Q: What are the two sequences?

A: The target is an acyl carrier protein from Siphonobacter, possibly a single domain of it: MKTSVNHLISSLKKLLNKSFYVYSSVRLNHSFKKDYGLTYQELCELTNELEHLTGQEIAEPSLRSIDTVGDLINAFRSAPLPLQATAVSVPLR

The starting binder is a nanobody: QVQLQESGGGLVQAGGSLRLSCAASGSDVDIRFLTWYRQAPGKQREWVATMYRSSLLFYASSVEGRFTLSRDNAKNTVYLQMNSLKPEDTAVYYCNLFLRLRHYWGQGTQVTVSS

Here is the predicted structure of the unmutated complex.
């Protein structure tokens, strides 16, 4: 089951605000470096938390090439789901 | 409650090798996201290499091809193998563990590369 774009954007907004002090709106064409001032290390930290929340692991080529919010979203939408995972869904029912 | 200890630094001639270790201890330790930084006197701290999910390894361009990350899960230890060392690699090397939205730092180990 793929994570919804809306859920990813909501989670991303919360992480950017809470952990990286980015308070602007989030747009698909915004660059993490240019528009939010994140270093590549901080982008990896953000990605690590999103992987934890979704139970997914994005592909290494995708991780190396992420620049925009859209790139991040596409990376998660393209990542395979863990086998038999119920990580981010309601665990029962 | 997480503690990191670097070791393996020392004095070495240019072209030589050193292996740094970062040993993690404490409750609920998970070395999923571990980074090496270095800081030379009078300079800002510089990113060196990151191990993410043990299979994703990233290196600064200045060290790629010369430095190699590895890990020993039984010892909760990550290694930085440093080959073909240059005088510009001289610095205090720090490891950082990112765990549960917190950064844990070691105290650093000195690497000195003489020409």
């Amino acid at each position: 089951m793929k994570t919804s774009v809306n859920h990813l954007i909501s989670s991303l907004k919360k992480l950017l605000n809470k952990s990286f002090y980015v308070y602007s709106s989030v747009r698909l064409n915004h660059s993490f470096k240019k528009d939010y001032g994140l270093t590549y290390q901080e982008l990896c930290e953000l990605t690590n938390e999103l992987e934890h929340l979704t139970g997914q692991e994005i592909a290494e080529p995708s991780l190396r090439s992420i620049d925009t919010v859209g790139d991040l979203i596409n990376a998660f939408r393209s990542a395979p789901l863990p086998l038999q995972a119920t990580a981010v869904s309601v665990p029962l029912r | 409650q997480v503690q990191l200890q670097e070791s393996g630094g020392g004095l070495v001639q240019a072209g030589g090798s050193l292996r740094l270790s970062c040993a993690a201890s404490g409750s609920d330790v998970d070395i999923r996201f571990l980074t090496w930084y270095r800081q030379a006197p009078g300079k800002q701290r510089e990113w060196v290499a990151t191990m993410y999910r043990s299979s994703l390894l990233f290196y600064a361009s200045s060290v790629e091809g010369r430095f190699t990350l590895s890990r020993d899960n039984a010892k909760n230890t990550v290694y930085l193998q440093m080959n073909s060392l240059k005088p510009e690699d001289t610095a205090v090397y720090y490891c950082n563990l990112f765990l549960r939205l917190r950064h844990y730092w070691g105290q650093g180990t000195q690497v000195t590369v003489s020409s």

Q: Where is the site?

A: It spans the target's helical residues L15, S19, Y40, Q41, C44, E45, T47, N48, E49, E51, H52, E60, L63 and R64, plus loop residues E57 and I58. Numbering runs sequentially along each chain, with no antibody scheme. All structures and outcomes here come from computer prediction, not laboratory measurement.

Q: The first trial makes L56N in the binder's CDR2. What happens?

A: The starting design has no reliable pose, so L56 has no known contacts. The edit is predicted to be harmful. The variant's pose is also uncertain, leaving no structural explanation.

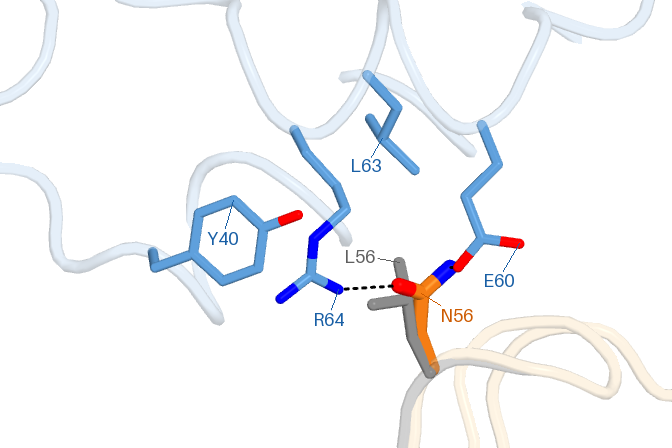
L56N near target Y40, E60, L63 and R64, with the old binder overlaid on the new pose; close-ups show old side chains gray, new ones orange and target residues blue. The close-ups each come from a single predicted structure, whose polar contacts are dashed; the description keeps to bonds found in a majority of the models.

Q: What about R53Y+L101F, in CDR2 and CDR3?

A: Neither original residue has known partners. The pair is predicted to be harmful. With placement still uncertain, neither aromatic ring can be singled out.

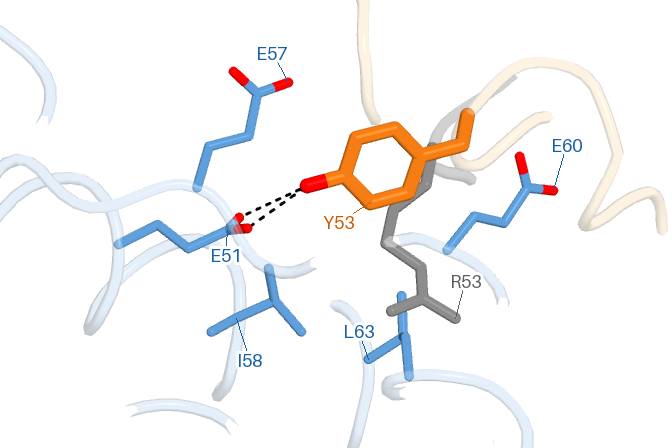
R53Y near target E51, E57 and E60, with the old binder overlaid on the new pose.

Q: And R53K+S55F+L56G, all in CDR2?

A: Their original contacts are likewise unknown. This combination is predicted to be harmful. No trustworthy pose emerges to explain why.

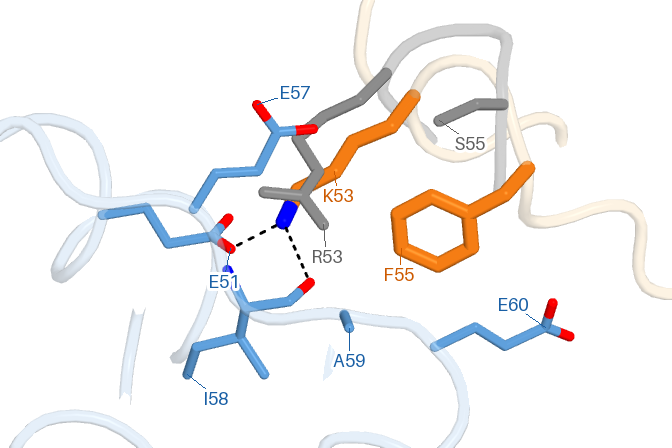
R53K and S55F near target E51, E57, I58 and E60.

Q: How does T50R fare in CDR2?

A: T50 has no established partner. Arginine here is predicted to be harmful, so the starting design remains the current lead. The pose stays unresolved, and so does the cause.

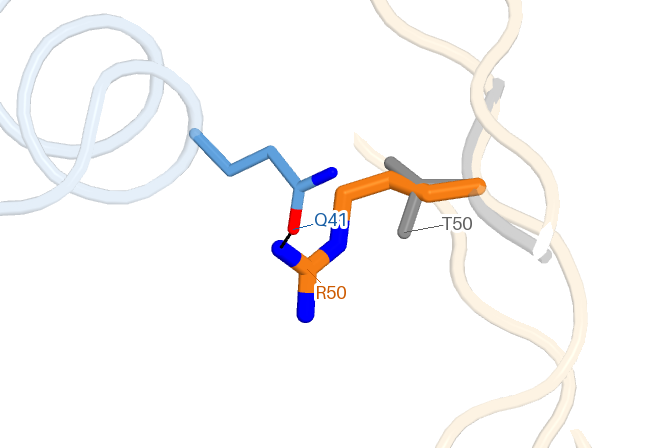
T50R near target Q41, with the old binder overlaid on the new pose.

Q: What does L56F do?

A: It replaces the same unplaced CDR2 leucine, and is predicted to be very helpful, giving a new current lead. A well-defined pose appears, with F56 against the target's Y40, E60, L63 and R64. A broad hydrophobic ring probably covers this patch better than leucine or the small, polar asparagine.

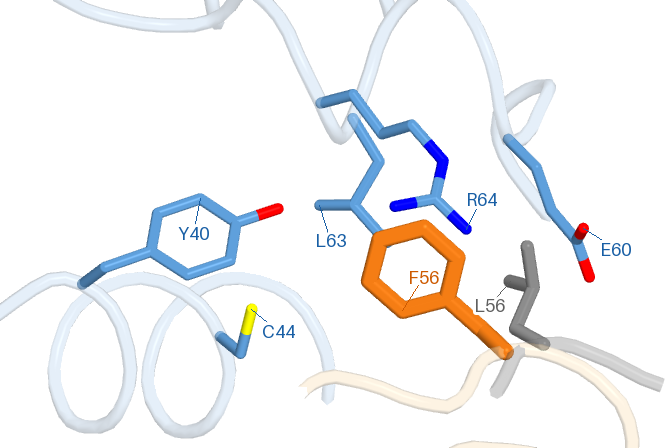
L56F with target Y40, C44, E60, L63 and R64.

Q: What about F33Y in CDR1?

A: F33 rests on the target's C44, E45 and N48. Adding a hydroxyl is predicted to be harmful. Tyrosine keeps those contacts and hydrogen-bonds to the backbone of target Q41, but the new bond may not repay the cost of fitting a longer, more polar side chain.

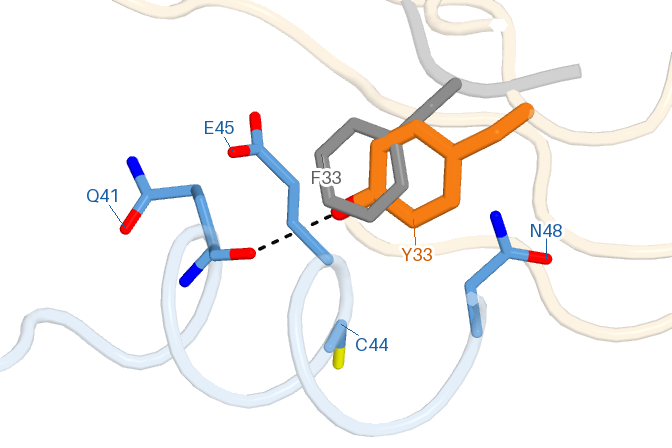
F33Y with target Q41, C44, E45 and N48.

Q: And S55T in CDR2?

A: S55 hydrogen-bonds to target E60. The swap is predicted to be harmless, with no real change, and serine stays. Threonine makes the same bond, suggesting that the hydroxyl matters more than the added methyl.

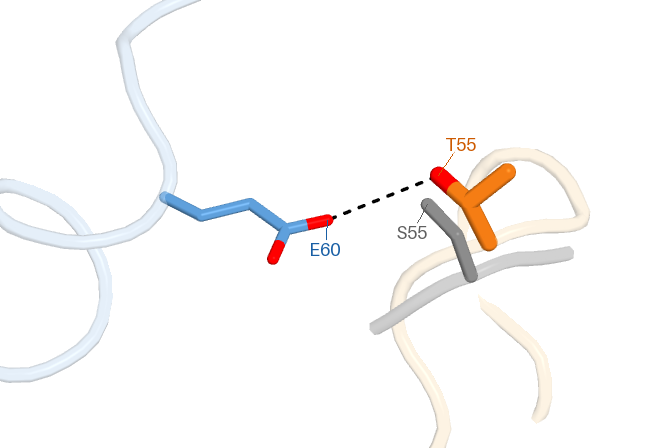
S55T with target E60.

Q: What comes of R100Y in CDR3?

A: R100 only grazes target E49. The edit is predicted to be very harmful. Tyrosine just brushes target H52, and the binder's Y52 loses its hydrogen bond to the backbone of target N48. These small shifts don't clearly explain so large a setback.

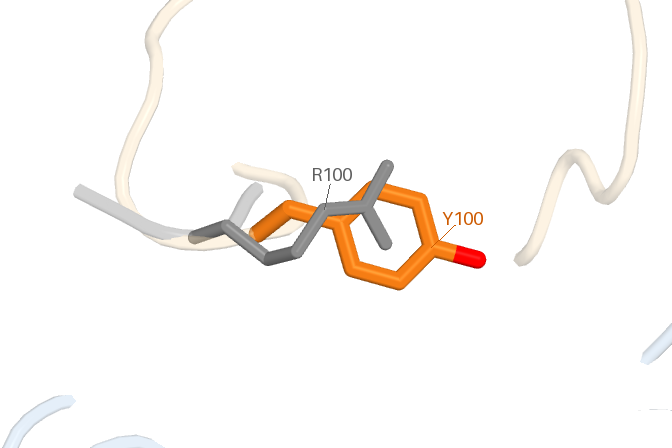
R100Y, with the old binder overlaid on the new pose and no target residue close enough to draw.

Q: How about T50Y?

A: T50 makes only glancing contact with target Q41. Tyrosine is predicted to be harmful. It lies against Q41 and bonds to its backbone, and the binder's F33 also reaches Q41. However, F33 leaves target N48, while the binder's W47 and F58 lose Q41. The large ring seems to crowd its neighbors.

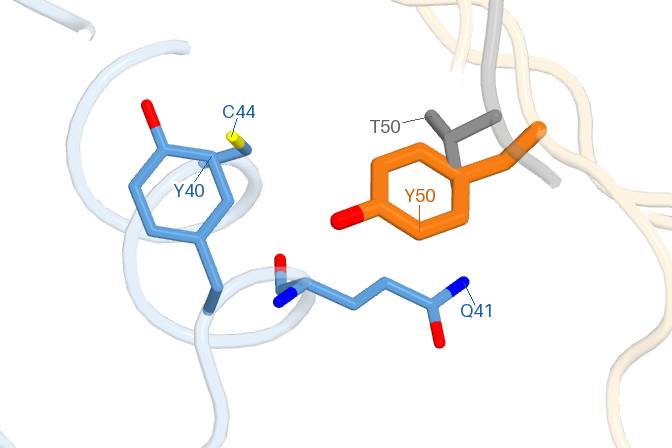
T50Y with target Y40, Q41 and C44.

Q: What does L99D do in CDR3?

A: L99 has no consistent contact with the target. Aspartate is predicted to be helpful and joins the current lead. It scarcely reaches target E49, but the binder's L101 now meets target L15 and bonds to E49 through its backbone. The benefit may be indirect, through a better-placed loop.

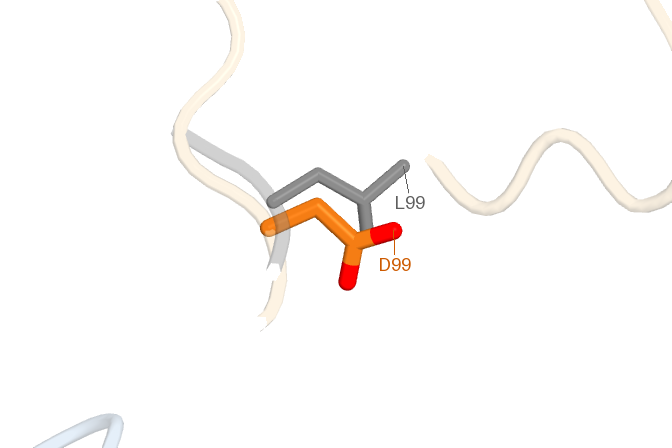
L99D, with no target residue close enough to draw.

Q: What about F33L+R100F?

A: F33 lies against the target's C44, E45 and N48, and the backbone of R100 now bonds to target E49. Together the edits are predicted to be helpful, and both carry forward. L33 keeps C44 and E45, while F100 keeps the backbone bond and adds packing on target H52.

Elsewhere, the binder's R32 reaches target H52. Its T35 and T50 engage target Q41, by packing and a hydrogen bond respectively, as W47 lets go. A smaller residue at 33 may let the surfaces settle while the ring at 100 covers the histidine, but neither edit can claim the gain alone.

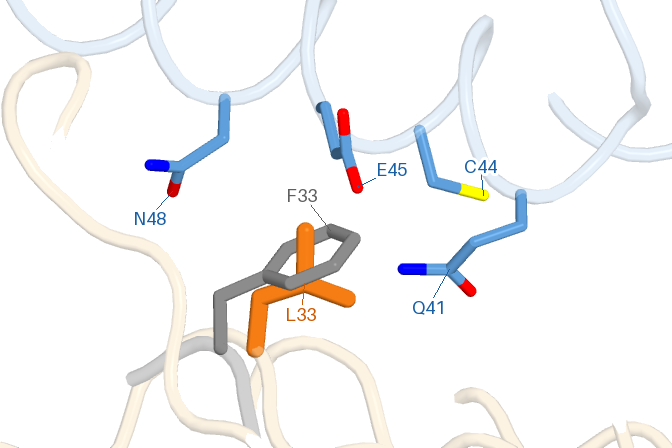
F33L with target Q41, C44, E45 and N48.

Q: And L33V+S54R+L57T, across CDR1 and CDR2?

A: L33 touches the target's C44 and E45, S54 has no lasting partner, and L57 skims target R64. The set is predicted to be helpful and becomes the current lead. V33 sits on E45 and N48, R54 finds no regular partner, and T57 still skims R64.

The binder's R32 gains packing on target N48, and W47 returns to target Q41 as T50 loses its hydrogen bond there. Repacking around the compact valine is a plausible cause, though the edits aren't separated.

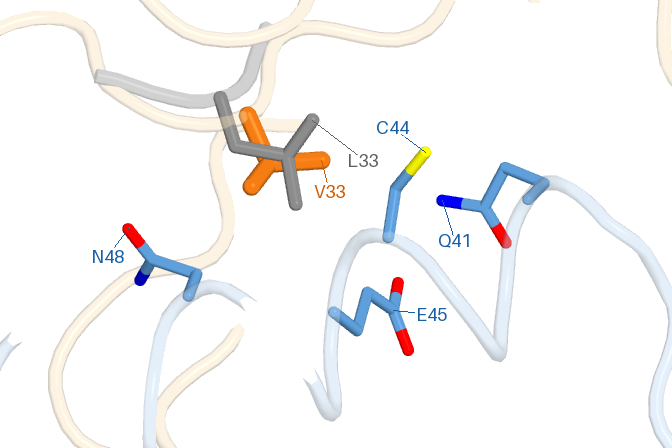
L33V with target Q41, C44, E45 and N48.

Q: How does R53P+F100L+L101V fare?

A: R53 forms a salt bridge with target E51, lies against target E57 and bonds to the backbone of target I58. F100 and L101 both bond to target E49 through their backbones, and pack on target H52 and E49 respectively. The combination is predicted to be severely harmful. The pose becomes unreliable, perhaps because CDR2 loses a charge pair while CDR3 changes shape.

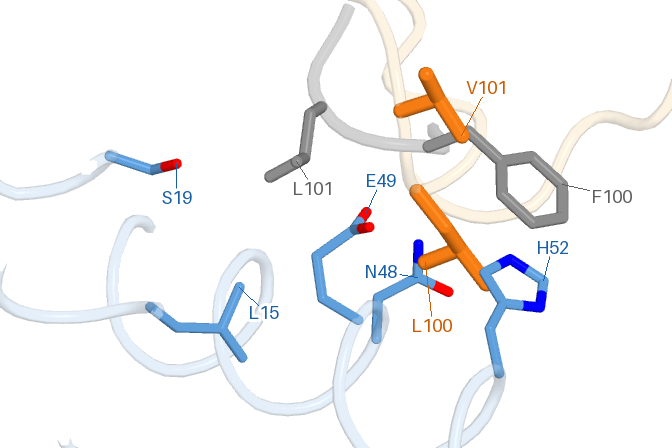
F100L and L101V near target L15, E49 and H52, overlaid on the earlier design's pose.

Q: What about Y52F in CDR2?

A: The binder's Y52 nestles against the target's C44, T47, N48 and L63, and hydrogen-bonds to E51 and the N48 backbone. Removing its hydroxyl is predicted to be harmless, making little difference, and tyrosine stays. Phenylalanine loses the bonds but keeps the packing, so the ring seems to do most of the work.

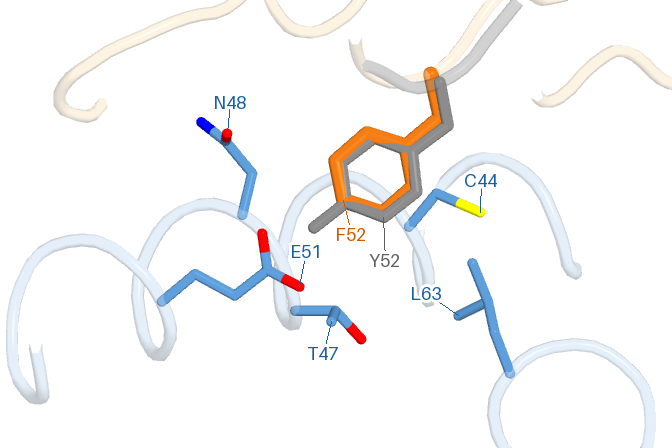
Y52F with target C44, T47, N48, E51 and L63.

Q: And Y52F+R53M+F98V?

A: Y52 and R53 hold the contacts just described, and F98 in CDR3 lies across the target's E45 and E49. A large harmful effect is predicted. No dependable pose remains. Since Y52F alone is tolerated, suspicion falls on losing the charge of R53, the ring of F98, or both.

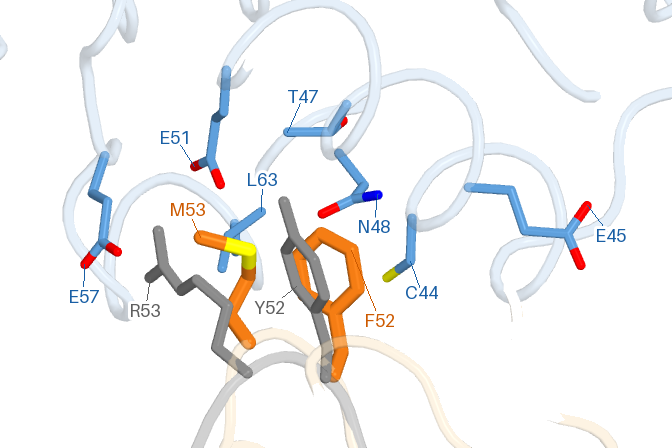
Y52F and R53M near target C44, N48, E51 and E57, overlaid on the earlier design's pose.

Q: What does R32D do in CDR1?

A: R32 forms a salt bridge with target E51, bonds to target N48, and packs on N48 and target H52. Reversing the charge is predicted to be strongly harmful. Aspartate manages only a hydrogen bond to H52. The binder's Y37 gains a bond to target Q41, but its Y52 and R53 slip off target T47 and E57 respectively. A short, negative side chain probably suits this glutamate-rich face poorly.

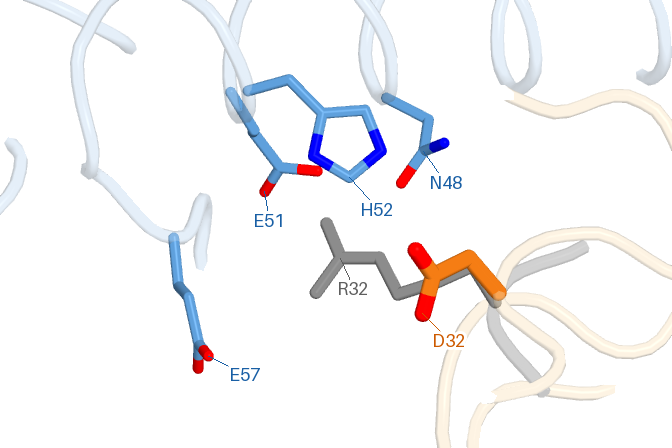
R32D with target N48, E51, H52 and E57.

Q: How about L101I?

A: L101 leans on target E49 and bonds to it through the backbone. Isoleucine is predicted to be very harmful, and the binder can no longer be placed with confidence. Branching next to the backbone may disturb the loop's shape, though no contacts are available to confirm this.

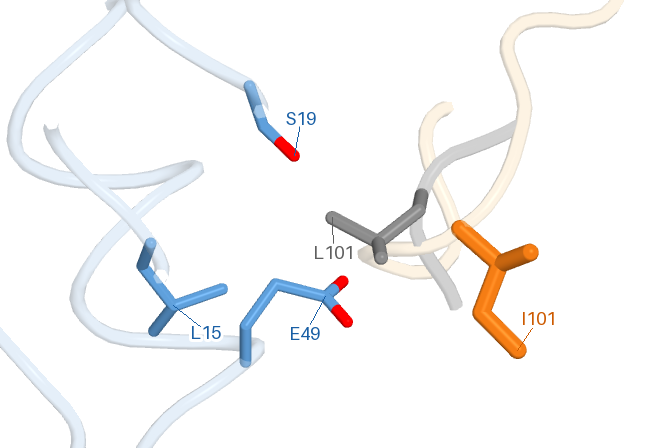
L101I near target L15, S19 and E49, overlaid on the earlier design's pose.

Q: Which design is best overall?

A: The one carrying F33V+S54R+L56F+L57T+L99D+R100F, predicted to be far better than the start and to have a well-defined interface: QVQLQESGGGLVQAGGSLRLSCAASGSDVDIRVLTWYRQAPGKQREWVATMYRRSFTFYASSVEGRFTLSRDNAKNTVYLQMNSLKPEDTAVYYCNLFDFLRHYWGQGTQVTVSS

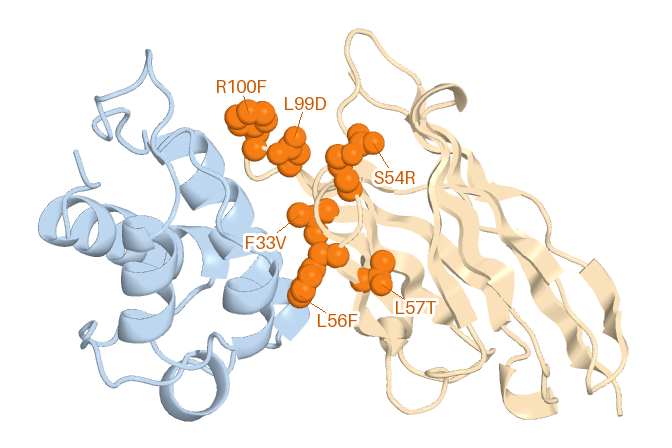
The final complex, with the target pale blue, the binder pale orange and side chains that differ from the start as orange spheres.

Q: What does this target want from a binder?

A: The predictions favor aromatic rings on its helices. The binder's F56 covers the patch around target Y40 and L63, with F58 alongside. A tyrosine or phenylalanine at binder position 52 sits on target C44, T47, N48 and L63, while F98 and F100 cover target E45, E49 and H52.

They also favor arginines at binder positions 32 and 53, both paired with target E51, and a small hydroxyl-bearing residue at 55 for target E60. Leucine at 101 and aspartate at 99 suit CDR3, whose backbone bonds to target E49. In the final design, D99 bonds to target N48 and H52 despite the like charge of nearby E49.

Compact residues are favored at binder positions 33 and 50, the latter joining T35 and W47 around target Q41. The predictions argue against tyrosine at 33, 50 or 100, arginine at 50, asparagine at 56, aspartate at 32 and isoleucine at 101. An extra hydrogen bond is no reason by itself to expect tighter binding.